The starting design is a nanobody that lays its CDR3 along an exposed strand of the ribosome-associated translation inhibitor RaiA, from a Chlorobiota bacterium. The structures here are computed, and so is every effect on binding; nothing has been measured.

Target: MKFTITARHFKAWLELQDTLELKAIQFSKAHPHVTSTEVVLSEEHNKEVEFIVHVNHHVLNSKDSGHDFDKAIHAATDKMMAQLRKLREKQSDYRRM

Starting nanobody: QVQLQESGGGLVQPGGSLRLSCAASGSNFIIDEMGWYRQAPGKQREQVATITIDGRTDYADSVKGRFTISRDNAKNTVYLQMNSLKPEDTAVYYCNADIDLPNGELVYSWGQGTQVTVSS

Predicted structure:
């Protein structure tokens, strides 16, 4: 799986990068065909996290913000996990048509 | 997007040597800094060695004199020569590439890691 972090106008510290990689691994476990996870970080007003996950020919996005990156990551992760679970269920049901 | 692929990990006896390689592929980026990081079970990831595009190096104290980092800018490939290996060097070794874009964006690309095991 490909993993890239883009930090807009600030340096992302190593521990933050490690936390984000753990979430990328979590996404890969939620769906067997995740090919890449891209993360975009911003701190212009609030801490903002966007996940961009490629799954087969689908591109899934989640974005959230908070007072700190931990809150933004948690919220954006929950949104992405919901999308990954829904996509997996839809693909399983397709086989029965 | 820059993709990183590590190779050269394995099992080695104390005092042995390994050479890790990491090739960057993808779009036309100038990679400002490449490096090797490692993570042992239960520990935080730590810097091992880094090298800039103009050849400046930085090493963790624990590996100075034993490890040598080099890069081939034409191939966007970084190497880590690891000599005099110790059981304490056992870890997953990760390749990293840092790109400083003109618009103020900082891009961090990570490889999947390669296991180095030094058995005592």

Numbering is sequential along each chain, with no antibody scheme applied. Binder G104, L106, Y108 and W110 make backbone hydrogen bonds with target H9, A7, I5 and F3 respectively, much as one strand of a sheet pairs with the next. Binder E105 forms a salt bridge with target R8. The framework meets a target helix, with Y37 against its L14 and R45 bridging its D18 and E21. This design is our first reference, and each trial modifies the reference of the moment.

We begin with N103S and V107M in CDR3, where the asparagine grazes target H9 and the valine rests on target T6. With both swaps, predicted binding comes out much weaker. The serine still grazes H9, the methionine only brushes target I5 and T6, and binder G104 loses its backbone bond to H9. The pairing may have loosened, but we can't say which swap is responsible.

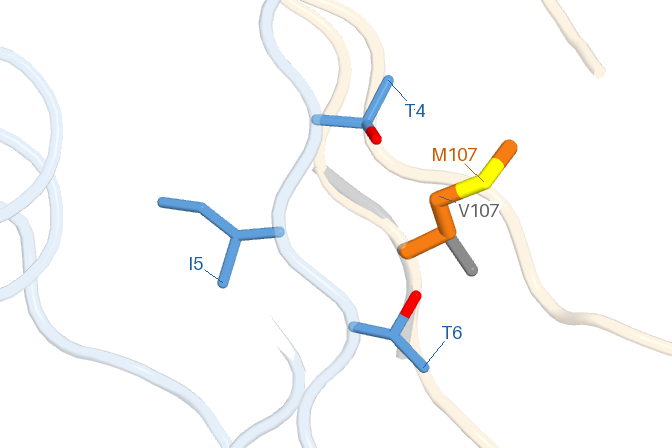
V107M beside target T4, I5 and T6, with the old side chain gray, the new one orange and target residues blue. Only one of the repeated predictions is pictured each time, with dashes for its possible hydrogen bonds; only those that persist from model to model count as bonds in the text.

Next is G104I, at the glycine whose backbone pairs with target H9. In this variant, predicted recognition of the target is far poorer. No reliable pose emerges, so there are no contacts to read. Perhaps the loop needs glycine's small size or conformational freedom here.

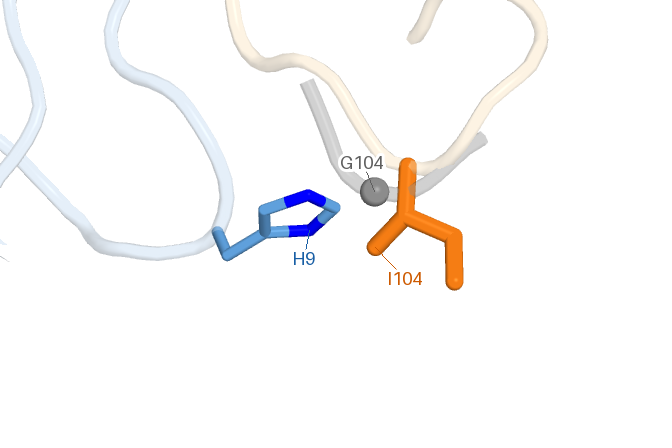
G104I near target H9.

L106Y replaces a leucine that bonds to target A7 through its backbone and leans on target K11. In this model, the binder appears better at binding the target. The tyrosine keeps both contacts and adds target F10, while binder G104 gains a further hydrogen bond to H9. The broader ring plausibly covers more of this target loop. L106Y joins the reference.

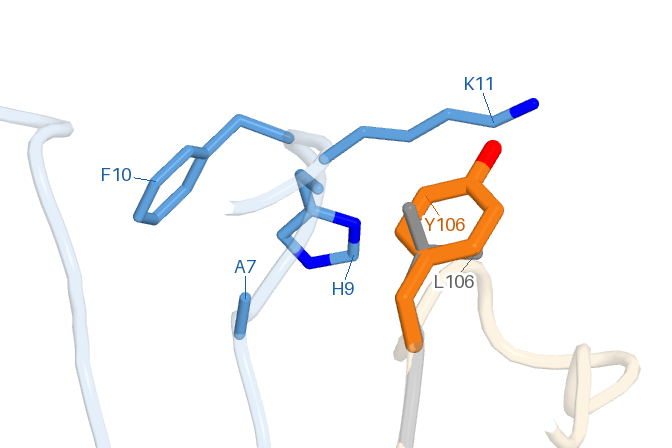
L106Y with target A7, H9, F10 and K11.

Y108S removes a ring that lies against target I5, A12 and Q17, with its hydroxyl bonded to the A12 backbone. Computationally, the swap leaves binding about unchanged. Serine keeps the backbone pairing with I5 and hydrogen-bonds to Q17; elsewhere, binder Y106 picks up target H9 and binder S109 bonds to target T4. These gains may offset the lost packing. The reference keeps its tyrosine.

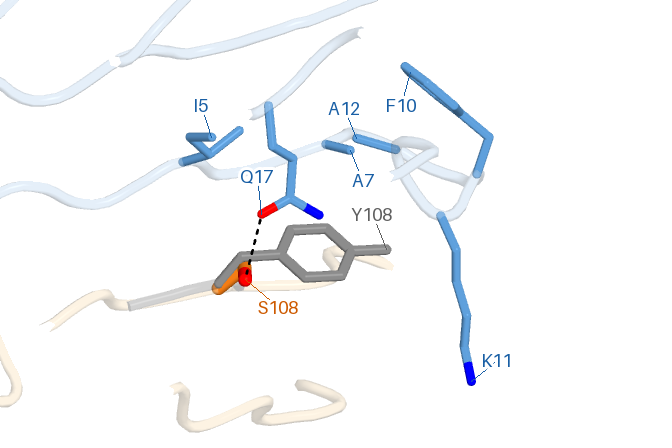
Y108S with target I5, A12 and Q17.

Y106E and V107I come together, altering the tyrosine on target F10 and K11 and the valine on target T6. With these in place, the binder is predicted to fall far short of the reference. The complex has no trustworthy pose, and this trial alone cannot separate the swaps.

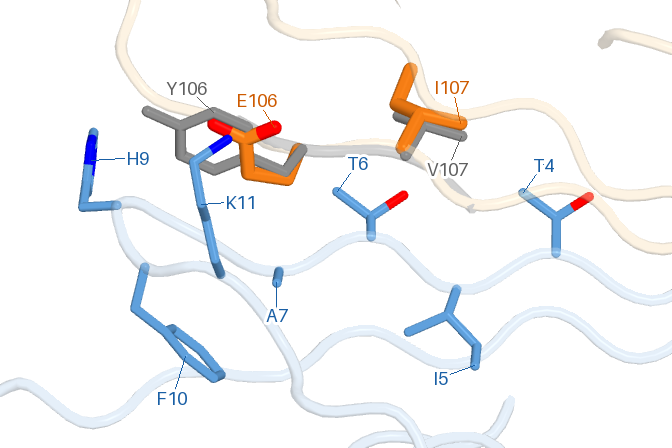
Y106E and V107I with target T6, A7, F10 and K11.

Y106A trims that same ring to a methyl group. Placed in the reference, it shifts predicted binding unfavorably. The backbone bond to target A7 survives, but the packing on F10 and K11 goes, as does binder G104's extra bond to H9. New links from binder D100 to target K11 and from binder N103 to target H9 apparently don't make up for the missing bulk.

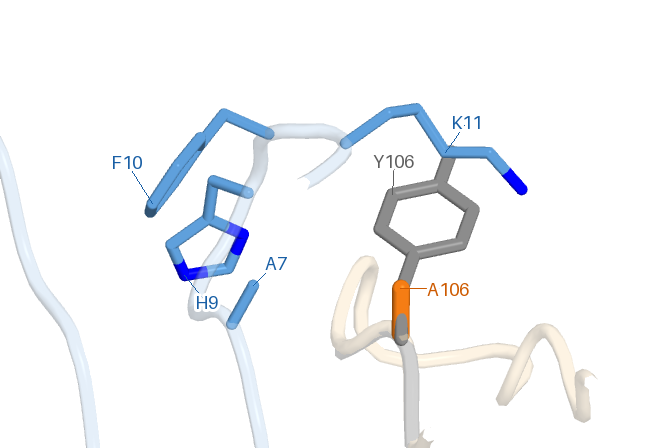
Y106A with target A7, F10 and K11.

Now D98E accompanies V107I. The aspartate has no lasting contact with the target, and the valine sits on target T6. With this pair, computed binding comes out stronger than for the reference. The glutamate forms a salt bridge with target K11, presumably thanks to its extra methylene, and the isoleucine stays on T6, though binder G104 gives up its extra bond to H9. The bridge is an appealing explanation, but neither swap is tested alone. Both are carried forward.

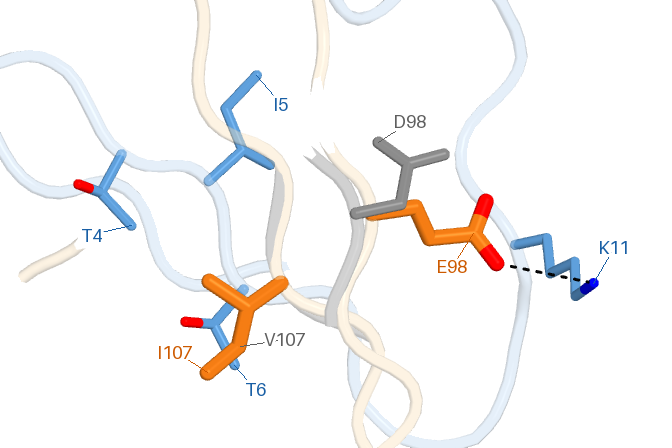
D98E and V107I with target T6 and K11.

I107Y and Y108F change the isoleucine on target T6 and the tyrosine whose hydroxyl reaches the backbone of target A12. Modelled recognition of the target is much poorer in this variant, and its placement is uncertain. Crowding at 107, loss of the hydroxyl at 108, or both could be the cause.

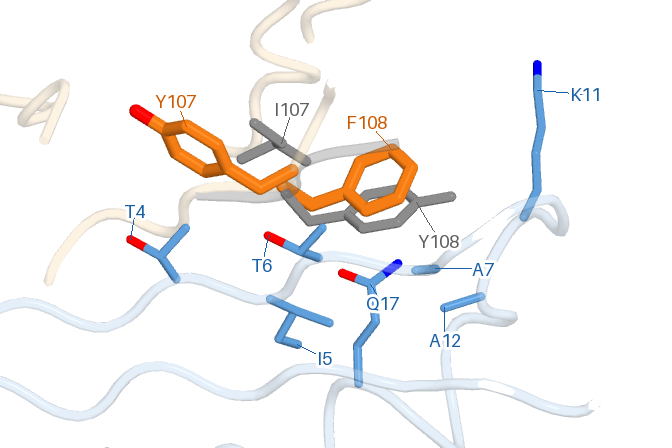
I107Y and Y108F laid onto the reference pose, with target I5, T6, A12 and Q17.

Y108G removes the whole side chain from between target I5, A12 and Q17. In the model, this leaves the binder far worse at binding, without a dependable pose. Unlike serine, glycine offers no substitute side-chain bond, and it may make the pairing strand too flexible.

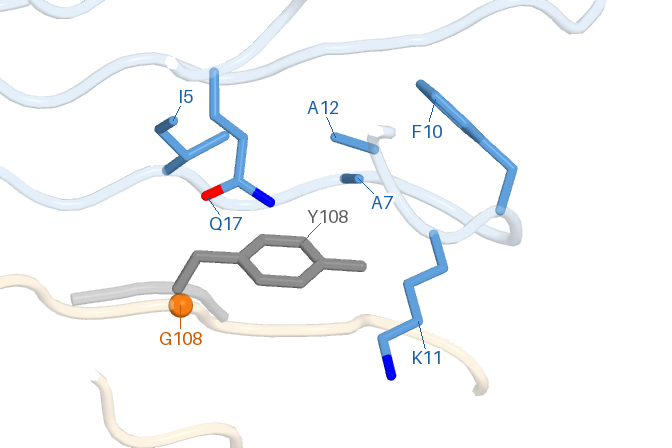
Y108G with target I5, A12 and Q17.

D100N and Y108P alter an aspartate that just reaches target K11 and the tyrosine paired with target I5. The calculation predicts greatly weakened binding and settles on no convincing pose. Proline lacks the amide hydrogen used in strand pairing, which makes it a suspect, but the lost charge at 100 may also matter.

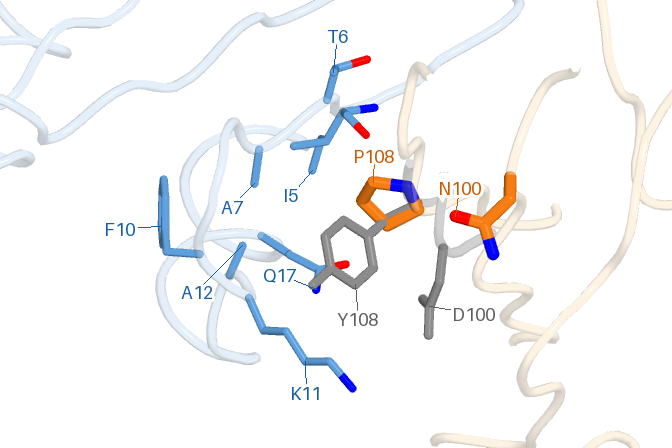
D100N and Y108P laid onto the reference pose, with target I5, K11, A12 and Q17.

Y106L restores leucine in place of the ring on target F10 and K11. With it, the binder is expected to roughly match the reference. Leucine keeps target A7 and K11 but loses F10, and binder R45 now also presses against target D18. Tyrosine's earlier advantage thus seems to depend on the surrounding sequence. Y106 stays.

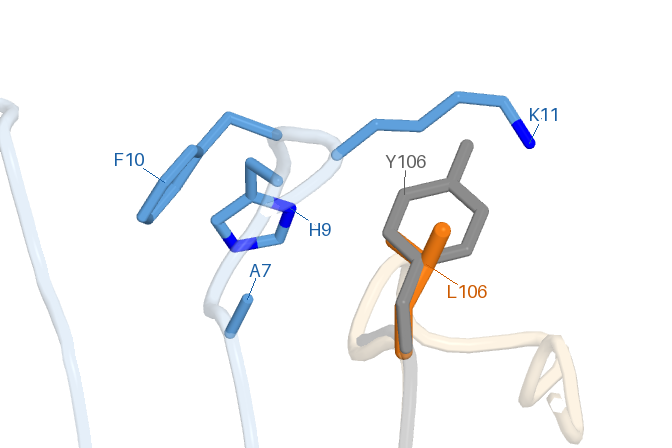
Y106L with target A7, F10 and K11.

G104Y and Y106Q change the glycine paired with target H9 and the tyrosine on target F10 and K11. Placed in the reference, they shift predicted binding sharply downward. Both backbone bonds persist, the glutamine still touches K11, and binder N103 gains a bond to H9, but the F10 contact goes and binder E105 no longer packs on target T6. Bulk at 104 and polarity at 106 are both plausible causes.

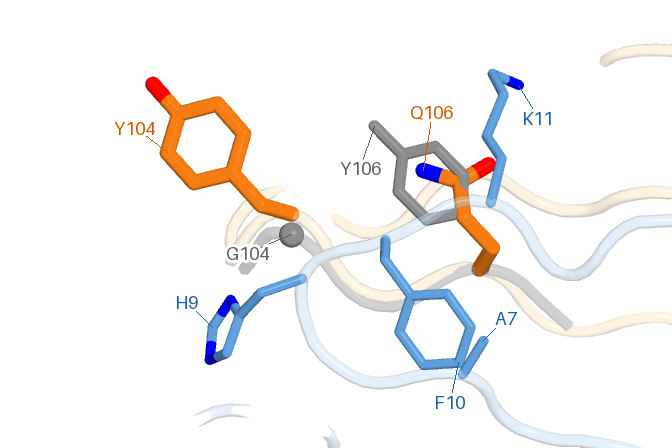
G104Y and Y106Q with target A7, H9, F10 and K11.

N96M replaces an asparagine that only skims target Q17. Predicted binding comes out about equal to the reference. The methionine finds no stable contact, suggesting this position contributes little directly, and we keep the asparagine.

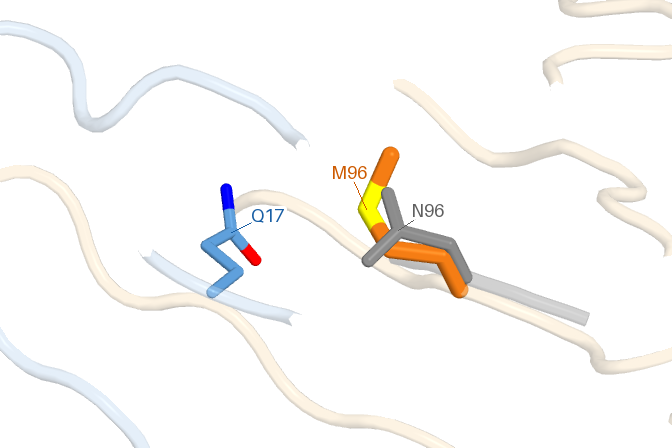
N96M near target Q17.

Y106E now comes alone, again replacing the ring on target F10 and K11. The variant's computed recognition of the target is far poorer. Only the backbone bond to target A7 remains at this position, and binder R45 loses its salt bridge to target D18. Despite the nearby lysine, this spot seems to favor nonpolar bulk over an acid.

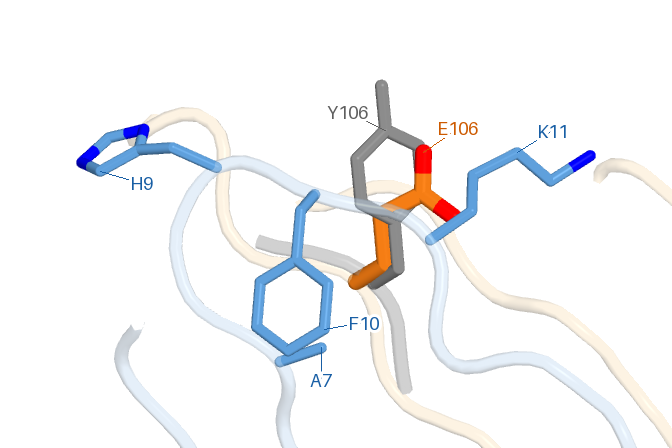
Y106E with target A7, F10 and K11.

F29V lies in CDR1, where the phenylalanine makes no persistent contact with the target. In this model, the swap appears to make the binder better at binding. The valine makes no steady contact either, and the only gain is binder R45 packing against target D18. The contacts don't explain the result, so any effect is probably indirect. F29V enters the reference.

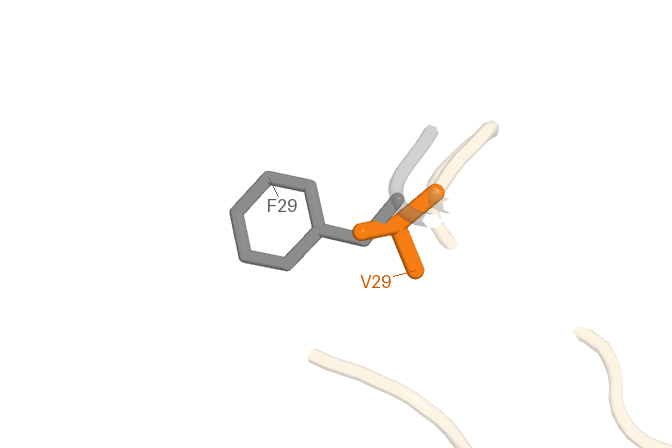
F29V, with no target residue close enough to be drawn.

Y108Q replaces the tyrosine, which by now touches target K11 as well as I5, A12 and Q17. The swap is predicted to weaken binding greatly. Glutamine keeps the backbone pairing with I5 and lies against Q17, but loses the other packing and the A12 bond. Contacts regained by binder I107 with target T6 and binder W110 with target F3 don't compensate. Glutamine may fail to reproduce either tyrosine's fit or serine's short hydrogen bond, though serine was tried in an earlier reference.

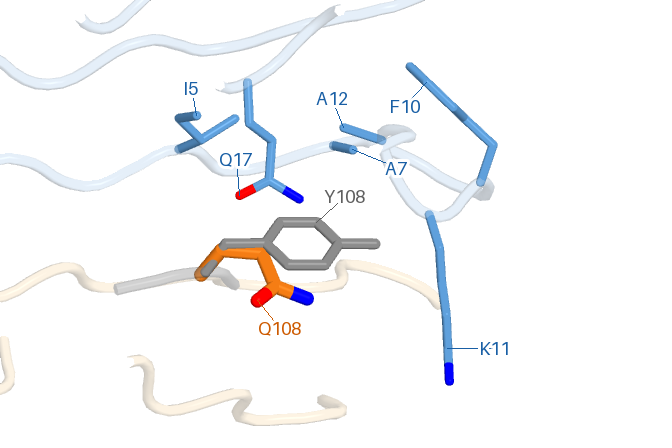
Y108Q with target I5, K11, A12 and Q17.

The best design overall carries F29V, D98E, L106Y and V107I. It has a confidently modelled interface and is predicted to bind far better than the start.

Final nanobody: QVQLQESGGGLVQPGGSLRLSCAASGSNVIIDEMGWYRQAPGKQREQVATITIDGRTDYADSVKGRFTISRDNAKNTVYLQMNSLKPEDTAVYYCNAEIDLPNGEYIYSWGQGTQVTVSS

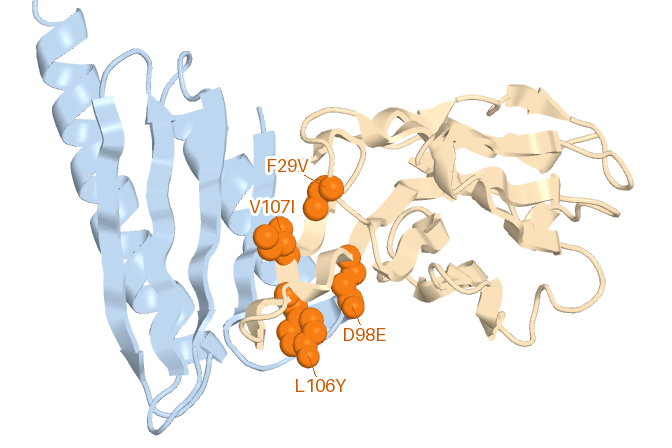
The whole final complex, with the target pale blue, the binder pale orange and side chains that differ from the start as orange spheres.

For this target, the predictions favor a CDR3 that pairs its backbone with target I5, A7 and H9 through binder positions 108, 106 and 104. They favor glycine at 104, a large hydrophobic residue such as tyrosine or leucine at 106, and valine or isoleucine at 107. At 108, tyrosine offers both packing and a bond to target A12, with serine the only alternative seen to hold level. Valine is preferred to phenylalanine at binder 29, for unclear reasons.

Around that strand, the favored design matches charges, with binder E98 to target K11, E105 to target R8, and R45 to target D18 and E21. Binder Y37 and W110 cover target L14. Of these five binder positions, only 98 was varied. The predictions argue against isoleucine at 104, alanine or glutamate at 106, and glycine or glutamine at 108. Tyrosine at 104, glutamine at 106, methionine or tyrosine at 107, and proline or phenylalanine at 108 also warrant caution, though each was seen only alongside another swap.